# Tuning a minibinder against enterococcal VicR

The binder covers a largely helical surface of VicR, an OmpR-family response regulator from Enterococcus. Aromatic and aliphatic side chains form one patch, while a region much later in the target's chain offers a tyrosine, a phenylalanine and a charged loop.

Target sequence: MFNITIISNNCGTNRKYIHEIKSVGFKVNILSKMDEFERTELSKMSSDVVIIEESGSEDFFNTCELIMKIRRSSNTFIWVMAEKDIRKQKNLYFDLGADGVAASEYEQEIAVQQMRNIVTHSMGYKQLKKEERQLSDQSVVLLPENQSIIVNSGDEIPLTRLEYQVVSALNENIGTALTHEEIYQIVWNKHPEEEKAVKYRVSNIIFHLRKKLKDDSQYIKTVRSKGYMVTE

Starting binder, 77 residues: FDFPDVPENLEVEYDPERGVTRYIFDLIDPDDPDYPDDPDALVVPVPAEDAPGYTPEQIARFFLARGAARVIVIEPN

Here is the predicted structure of the unmutated complex.
Amino acid sequence: MFNITIISNNCGTNRKYIHEIKSVGFKVNILSKMDEFERTELSKMSSDVVIIEESGSEDFFNTCELIMKIRRSSNTFIWVMAEKDIRKQKNLYFDLGADGVAASEYEQEIAVQQMRNIVTHSMGYKQLKKEERQLSDQSVVLLPENQSIIVNSGDEIPLTRLEYQVVSALNENIGTALTHEEIYQIVWNKHPEEEKAVKYRVSNIIFHLRKKLKDDSQYIKTVRSKGYMVTE
Amino acid sequence: FDFPDVPENLEVEYDPERGVTRYIFDLIDPDDPDYPDDPDALVVPVPAEDAPGYTPEQIARFFLARGAARVIVIEPN
Repeated sequence: MFNITIISNNCGTNRKYIHEIKSVGFKVNILSKMDEFERTELSKMSSDVVIIEESGSEDFFNTCELIMKIRRSSNTFIWVMAEKDIRKQKNLYFDLGADGVAASEYEQEIAVQQMRNIVTHSMGYKQLKKEERQLSDQSVVLLPENQSIIVNSGDEIPLTRLEYQVVSALNENIGTALTHEEIYQIVWNKHPEEEKAVKYRVSNIIFHLRKKLKDDSQYIKTVRSKGYMVTE
Repeated sequence: FDFPDVPENLEVEYDPERGVTRYIFDLIDPDDPDYPDDPDALVVPVPAEDAPGYTPEQIARFFLARGAARVIVIEPN
């Protein structure tokens, strides 16, 4: 059974996506967004997913604060759920470390299916991985079907699409440093037209990748004045 | 919100080709040879329209106080 914590200004359970989460058998706990924002430390959370609910543009800084607080203290999955169109804030919330952003009611429905799929695939893969740990000693495994990574026979770590594509690009070029511009062109399939924003977007993805990797963050190396590299 | 008054380094970059002005705020001295290549540094590019009614300084102070090493506020010209 998976635990989901929802941080919201509305502590009721009368929302469509919450009903869908409960219907698939997830345990839901709802915390006050204002109380958590005002706290010096986050409430204790033993959750597989944290959902930050957003009801309007006045929530922007509260949402940013919560994403950054959670990322400082955990590698829990973070979804931002909004009923209003927040499509323009998506890049920023990902830059801060969110794993998913549902910017409309329709996208909230899709996000519940994504959470179910990630959770279901992660459980099935963890069972297979436990069996394989007795037979295999691999240092890094990329899982395209799950958009995830396993390092040193650890837990499966789900990645955002951009995070997965960055680590995949590095892993296809083992032993060679890729510049920010090279990574951007591979991942976005575009010329880097805004050079400074390109550099920072790639660097932020690497930052969040390393945070997710924890003790294995040395898998991704910084090559000073060149870029990033993975080695065998 | 708490918007600390700590002043930070500011560089203003005009980009007429893209029709934007970038306000670049740094937590540490931008002349540090490890900046911004520090792998633990968080850089936050914020379009000004994501925080309507706030100045670039207010936006930057918020994120710098909360763990960003650099904030880039992007305003249309």

Binder helix 1 lays F62, F63 and R66 on the patch around target F61, C64 and M68, and strands 3 and 4 meet target Y200. Below, residues belong to the binder unless assigned to VicR or the target. Each variant is compared with the template, the best design so far. All structures and binding effects are computed, and none has been tested at the bench.

## The helix and its neighbouring loops

Combining P33→K, Y54→Q, I59→Q and F62→M is predicted to diminish binding sharply. In the template, loop residue Y54 rests on target F61, helical I59 grazes it, and F62 spans target F61, C64 and E65. The variant cannot be placed reliably, plausibly because that patch loses its aromatic cover.

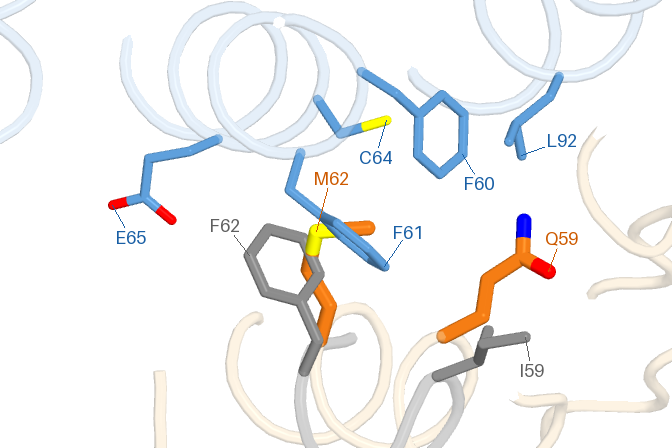
F62→M and I59→Q are overlaid on the template's pose, with old side chains gray, new ones orange and target F60, F61, C64, E65 and L92 blue. These views use one predicted model apiece and draw its polar contacts as dashes; a bond that most other predictions lack is treated as absent in the text.

With P45→S and Y54→M, the design underperforms in silico. M54 still meets target F61, though perhaps less snugly than a ring, while S45 in strand 3 only brushes target L92. The binder shifts, and E13 loses its salt bridge to target K196.

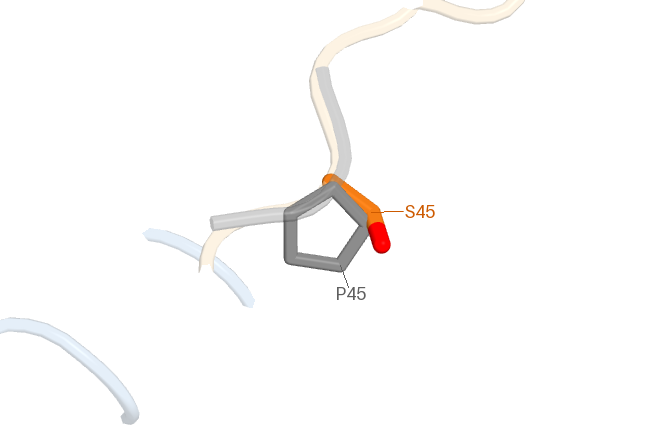
P45→S is shown with the old binder superimposed on the new pose.

The pair F3→W and F62→A is predicted to be strongly deleterious. Both original phenylalanines lie against target F61, and no dependable pose emerges without them. Alanine probably leaves a gap beneath the helix, although the larger tryptophan in the N-terminal loop may also interfere.

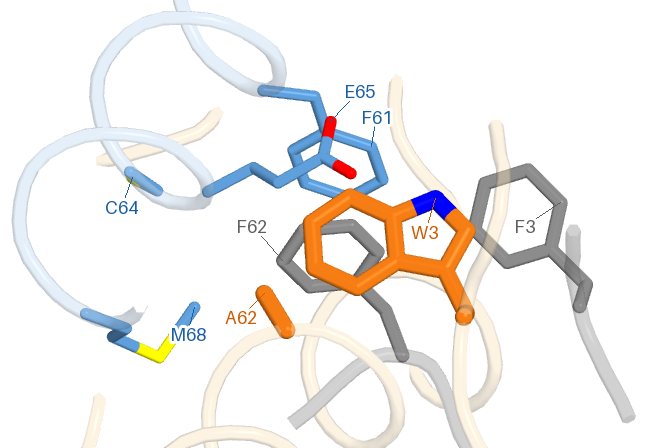
F62→A and F3→W appear beside target F61, C64, E65 and M68.

After E11→Q, R18→T, L42→F and F63→H, the modelled interface deteriorates badly. Loop residue L42 normally leans on target F207, and F63 sits among target C64, M68 and L96. Polar histidine seems ill suited to that greasy site, but the pose is uncertain and any of the replacements could contribute.

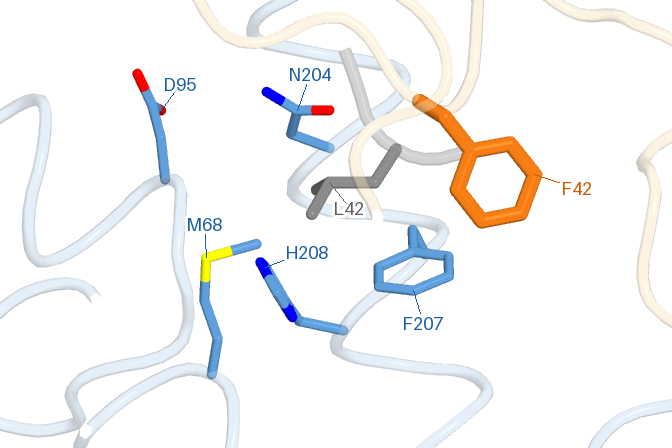
L42→F is set in the template's pose near target N204, F207 and H208.

A variant carrying R22→L, D50→E, F63→V and G67→E underperforms by a wide margin in silico. Valine keeps position 63 hydrophobic but has far less reach, and E67 puts a charge where glycine skims target M68. Either might explain why the binder finds no clear placement.

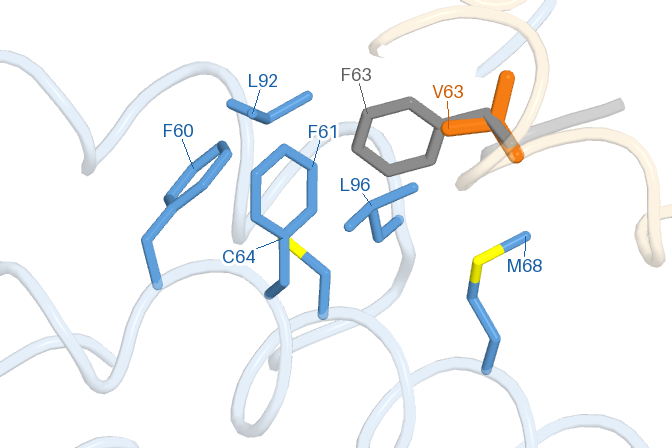
F63→V is overlaid on the template's pose among target C64, M68, L92 and L96.

## The rim and strand 3

Together, E49→S and V73→I are predicted to be neutral. The loop gives up only a glancing contact between E49 and target K88, and position 73 in strand 4 has no lasting target contact in either form. The starting design remains the template.

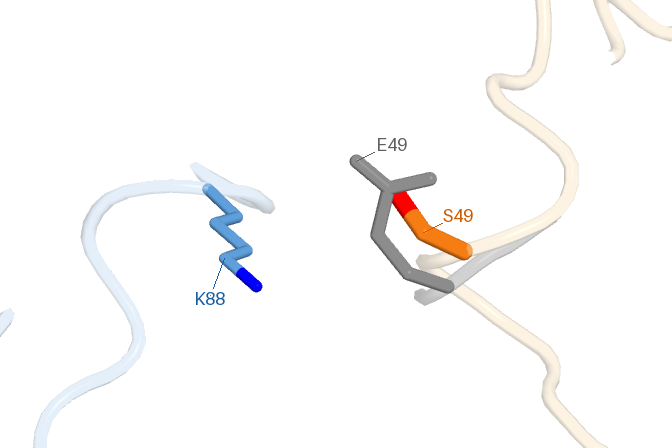
E49→S is drawn with target K88.

The loop replacements D32→N and P39→S are predicted to boost binding, and this variant becomes the template. P39 only grazes target T222, neither new side chain holds a target contact, and R18 stops resting on target E193. The contacts do not explain the gain.

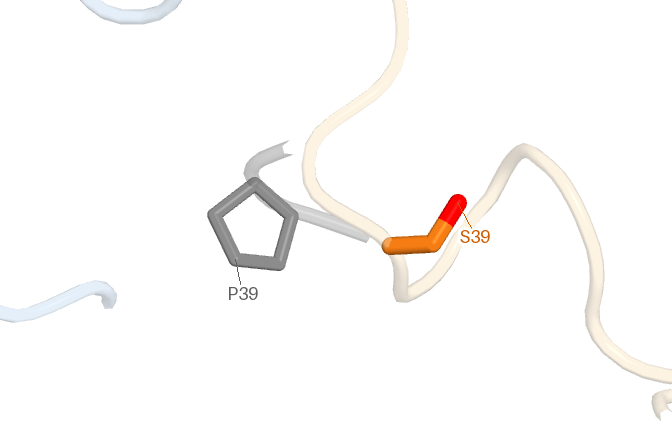
P39→S is shown with the old binder aligned to the new pose.

Introducing V43→Q and G67→V is predicted to be very harmful. In strand 3, V43 lies on target Y200 and makes a backbone hydrogen bond to target N204. The variant has no trustworthy pose. Glutamine may support the strand less well than β-branched valine, or the loop after the helix may need glycine's flexibility.

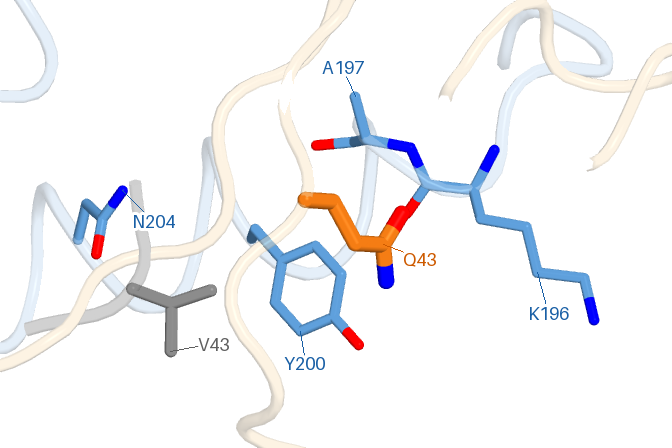
V43→Q is placed in the template's pose near target Y200 and N204.

The replacements F1→Y and A68→F are predicted to be harmless, with no real gain. Y1 keeps the contacts with target F37, F61 and N62, adding hydrogen bonds to target N62 and the backbone of target E58. F68 reaches target M68, L96 and Y200, but the binder adopts a different pose. Extra contacts need not mean a better design, and the template stays.

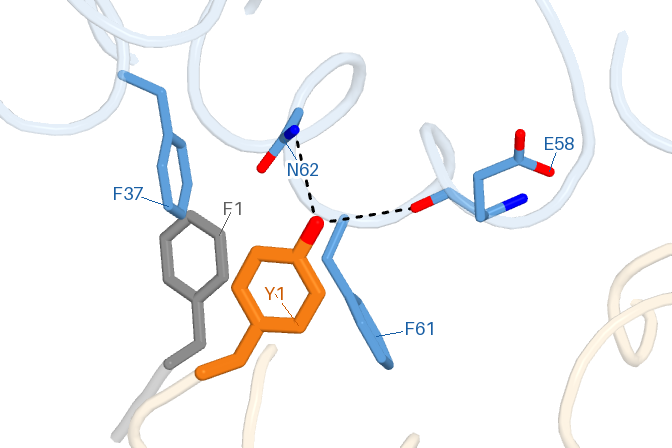
F1→Y appears near target F37, E58, F61 and N62, with the old binder overlaid on the new pose.

## The charged edges and the hydrophobic patch

With F3→V, E13→T, L42→A and R66→V, the modelled interface deteriorates severely. The original side chains meet target F61, K196, F207 and E65, respectively, with E13 and R66 forming salt bridges. Shortening them all presumably removes support across the interface, and the binder's position becomes uncertain.

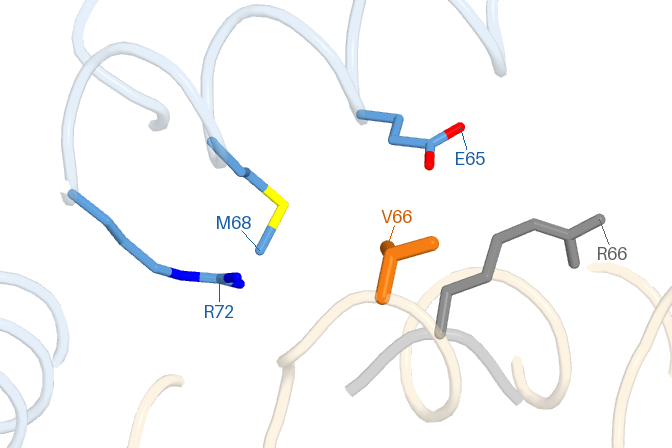
R66→V is shown alongside target E65, M68 and R72.

Pairing D38→T with A51→M is predicted to diminish binding. Loop residue D38 loses its salt bridge to target R224, and the bridge from E13 to target K196 also disappears. M51 touches target F60 and F61 just as alanine does, so its bulk appears to offer no compensation.

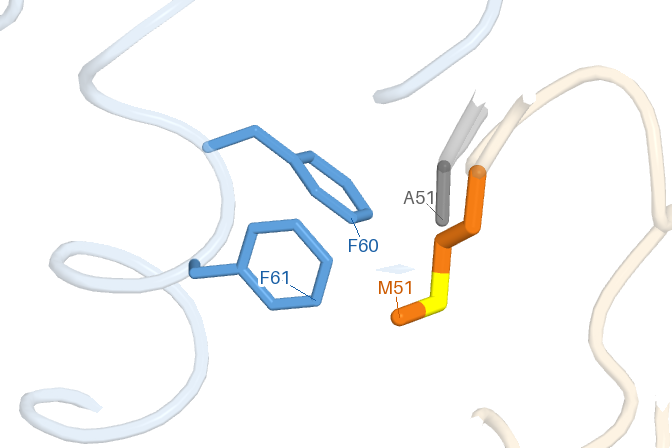
A51→M sits beside target F60 and F61.

The variant with E11→D and R18→Y underperforms in silico. Loop residue R18 gives up a salt bridge to target E194, and the binder shifts, losing the links from E13, L42 and V43 to target K196, F207 and N204 (a salt bridge, side-chain packing and a backbone hydrogen bond). This wider rearrangement may matter more than the arginine itself.

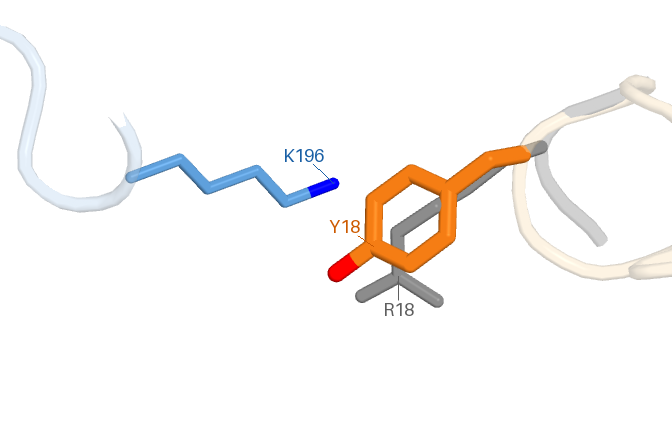
R18→Y is drawn near target K196, with the old binder fitted to the new pose.

Combining R18→Q and F62→T is predicted to be highly deleterious. No reliable pose remains to inspect. Glutamine removes the charge facing target E194, but the likelier problem is small, polar threonine, which cannot cover target F61, C64 and E65 as a phenyl ring does.

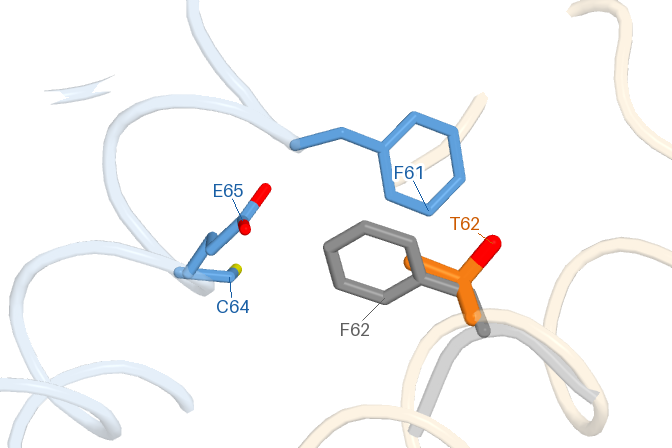
F62→T is overlaid on the template's pose beside target F61, C64 and E65.

When R18→I accompanies F63→V, predicted binding diminishes steeply. In this template F63 nestles among target F60, C64, M68 and L96. Valine here again coincides with an unresolved pose, now with a different companion replacement, suggesting that the site needs size as well as hydrophobicity.

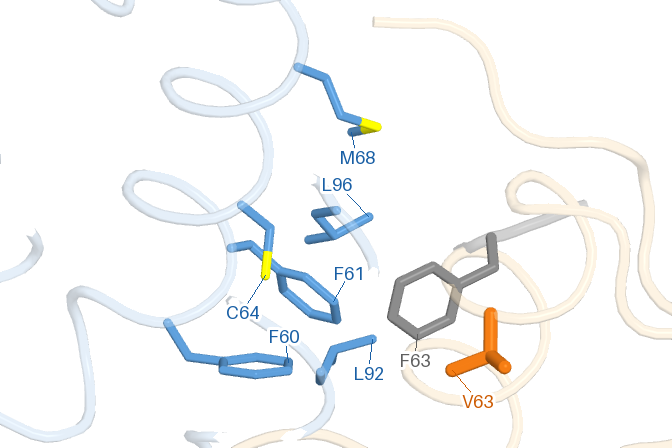
F63→V is shown among target F60, C64, M68 and L96.

The set E13→Y, R22→L, V43→M and A51→R is predicted to be harmful. Y13 still touches target K196 but cannot form a salt bridge. M43 keeps target Y200 without the backbone bond to target N204, and R51 keeps target F60 but loses target F61. The pose shifts, perhaps to accommodate the longer side chains.

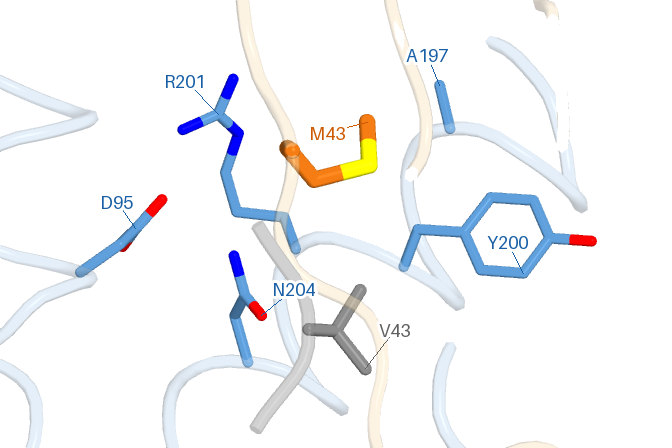
V43→M appears near target Y200 and N204, with the old binder superimposed on the new pose.

With L42→D and R66→Q, the design greatly underperforms in silico. D42 loses target F207, as might be expected of a carboxylate replacing a hydrocarbon. Q66 preserves contact with target E65 and M68 and the backbone bond to target R72, but forfeits the salt bridge. The binder slides, and V43 leaves target Y200.

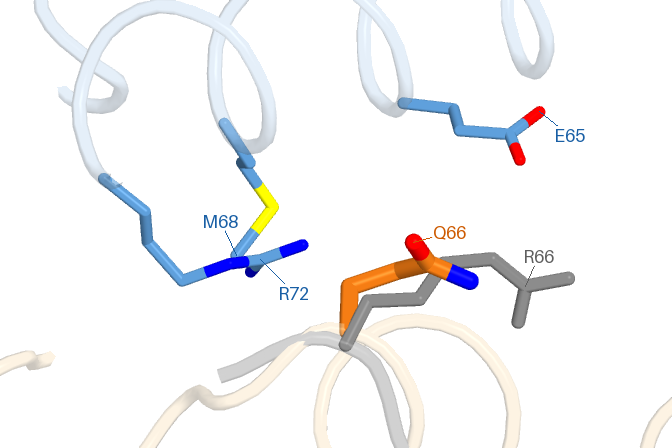
R66→Q is drawn with target E65, M68 and R72, the old binder aligned to the new pose.

## The strands and their connecting loops

The replacements R22→Y and D50→N are predicted to be beneficial, and both enter the template. In strand 2, tyrosine removes a positive charge close to target K196. N50 retains target F60 and Q89, while neighbouring E49 settles against target K88. Reduced repulsion may help, but R22→L also removes that charge in variants that fare worse, so the cause remains open.

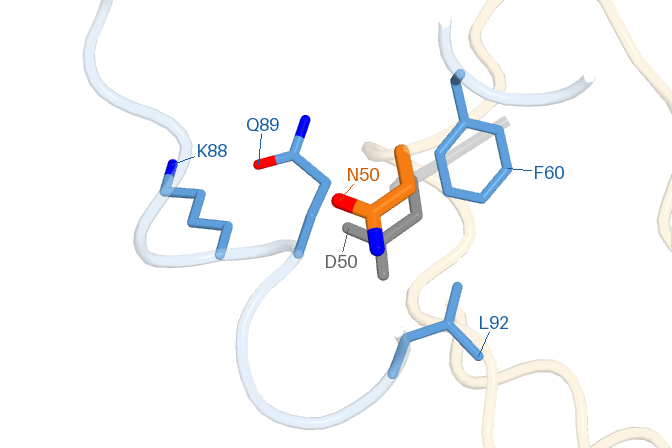
D50→N is shown beside target F60, K88, Q89 and L92.

With E8→Y, R18→E, P45→I and P47→Y, the modelled interface improves, and all four are kept. Position 45 in strand 3 trades target D95 for target Y200, a plausible partner for isoleucine. E18 gives up target E193 and E194 and just brushes target K196, while neither tyrosine holds a target contact. Elsewhere, F3, L42 and V46 gain contacts as E13, V44 and F62 lose some, so no single replacement earns the credit.

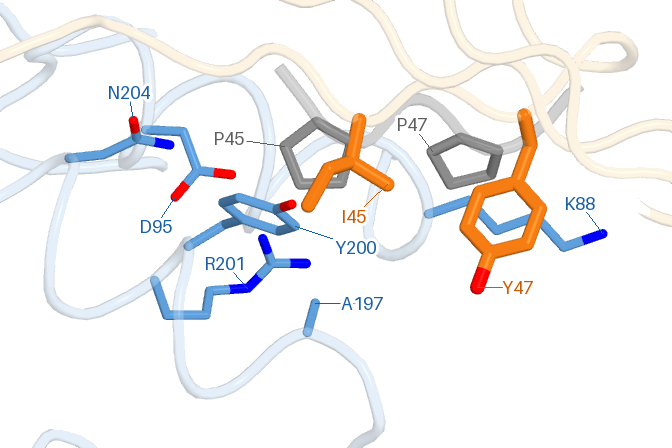
P45→I and P47→Y appear with target K88, D95, Y200 and N204.

## The whole interface

This last variant is the best overall and far outperforms the start in silico, with a confidently modelled interface. It carries E8→Y, R18→E, R22→Y, D32→N, P39→S, P45→I, P47→Y and D50→N.

Final binder: FDFPDVPYNLEVEYDPEEGVTYYIFDLIDPDNPDYPDDSDALVVIVYAENAPGYTPEQIARFFLARGAARVIVIEPN

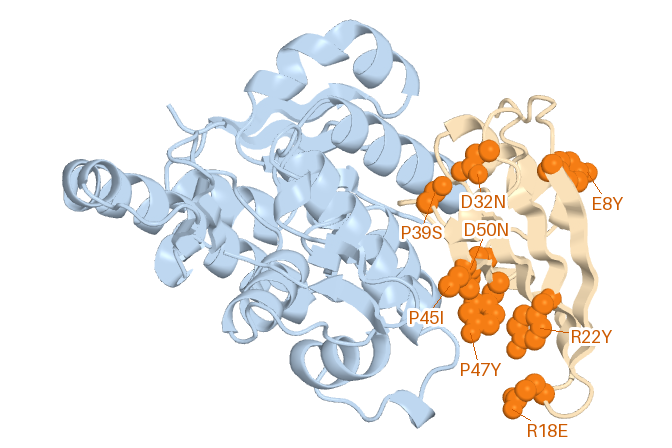
The final complex shows VicR in pale blue and the binder in pale orange, with side chains that differ from the start as orange spheres.

The predictions favor aromatic cover over target F60, F61, C64 and M68, supplied by F62 and F63 with F1, F3 and Y54 around them. Small A51 and hydrophobic V46 complete that cover, and R66 pairs with target E65. Around target Y200, they favor branched hydrophobic residues at 43, 45 and 72 and a hydrogen bond from R70. Nearby, V43 keeps its backbone bond to target N204, and L42 lies on target F207. At the rim, acidic D15, D40 and E49 complement target K196, R210 and K88.

The same predictions argue against smaller or polar residues at 62 and 63, longer ones at 43 and 51, and giving up L42 or R66. Because every variant combines replacements, these preferences are inferences. The favored route keeps the helix's contact residues intact and tunes the strands and loops around them.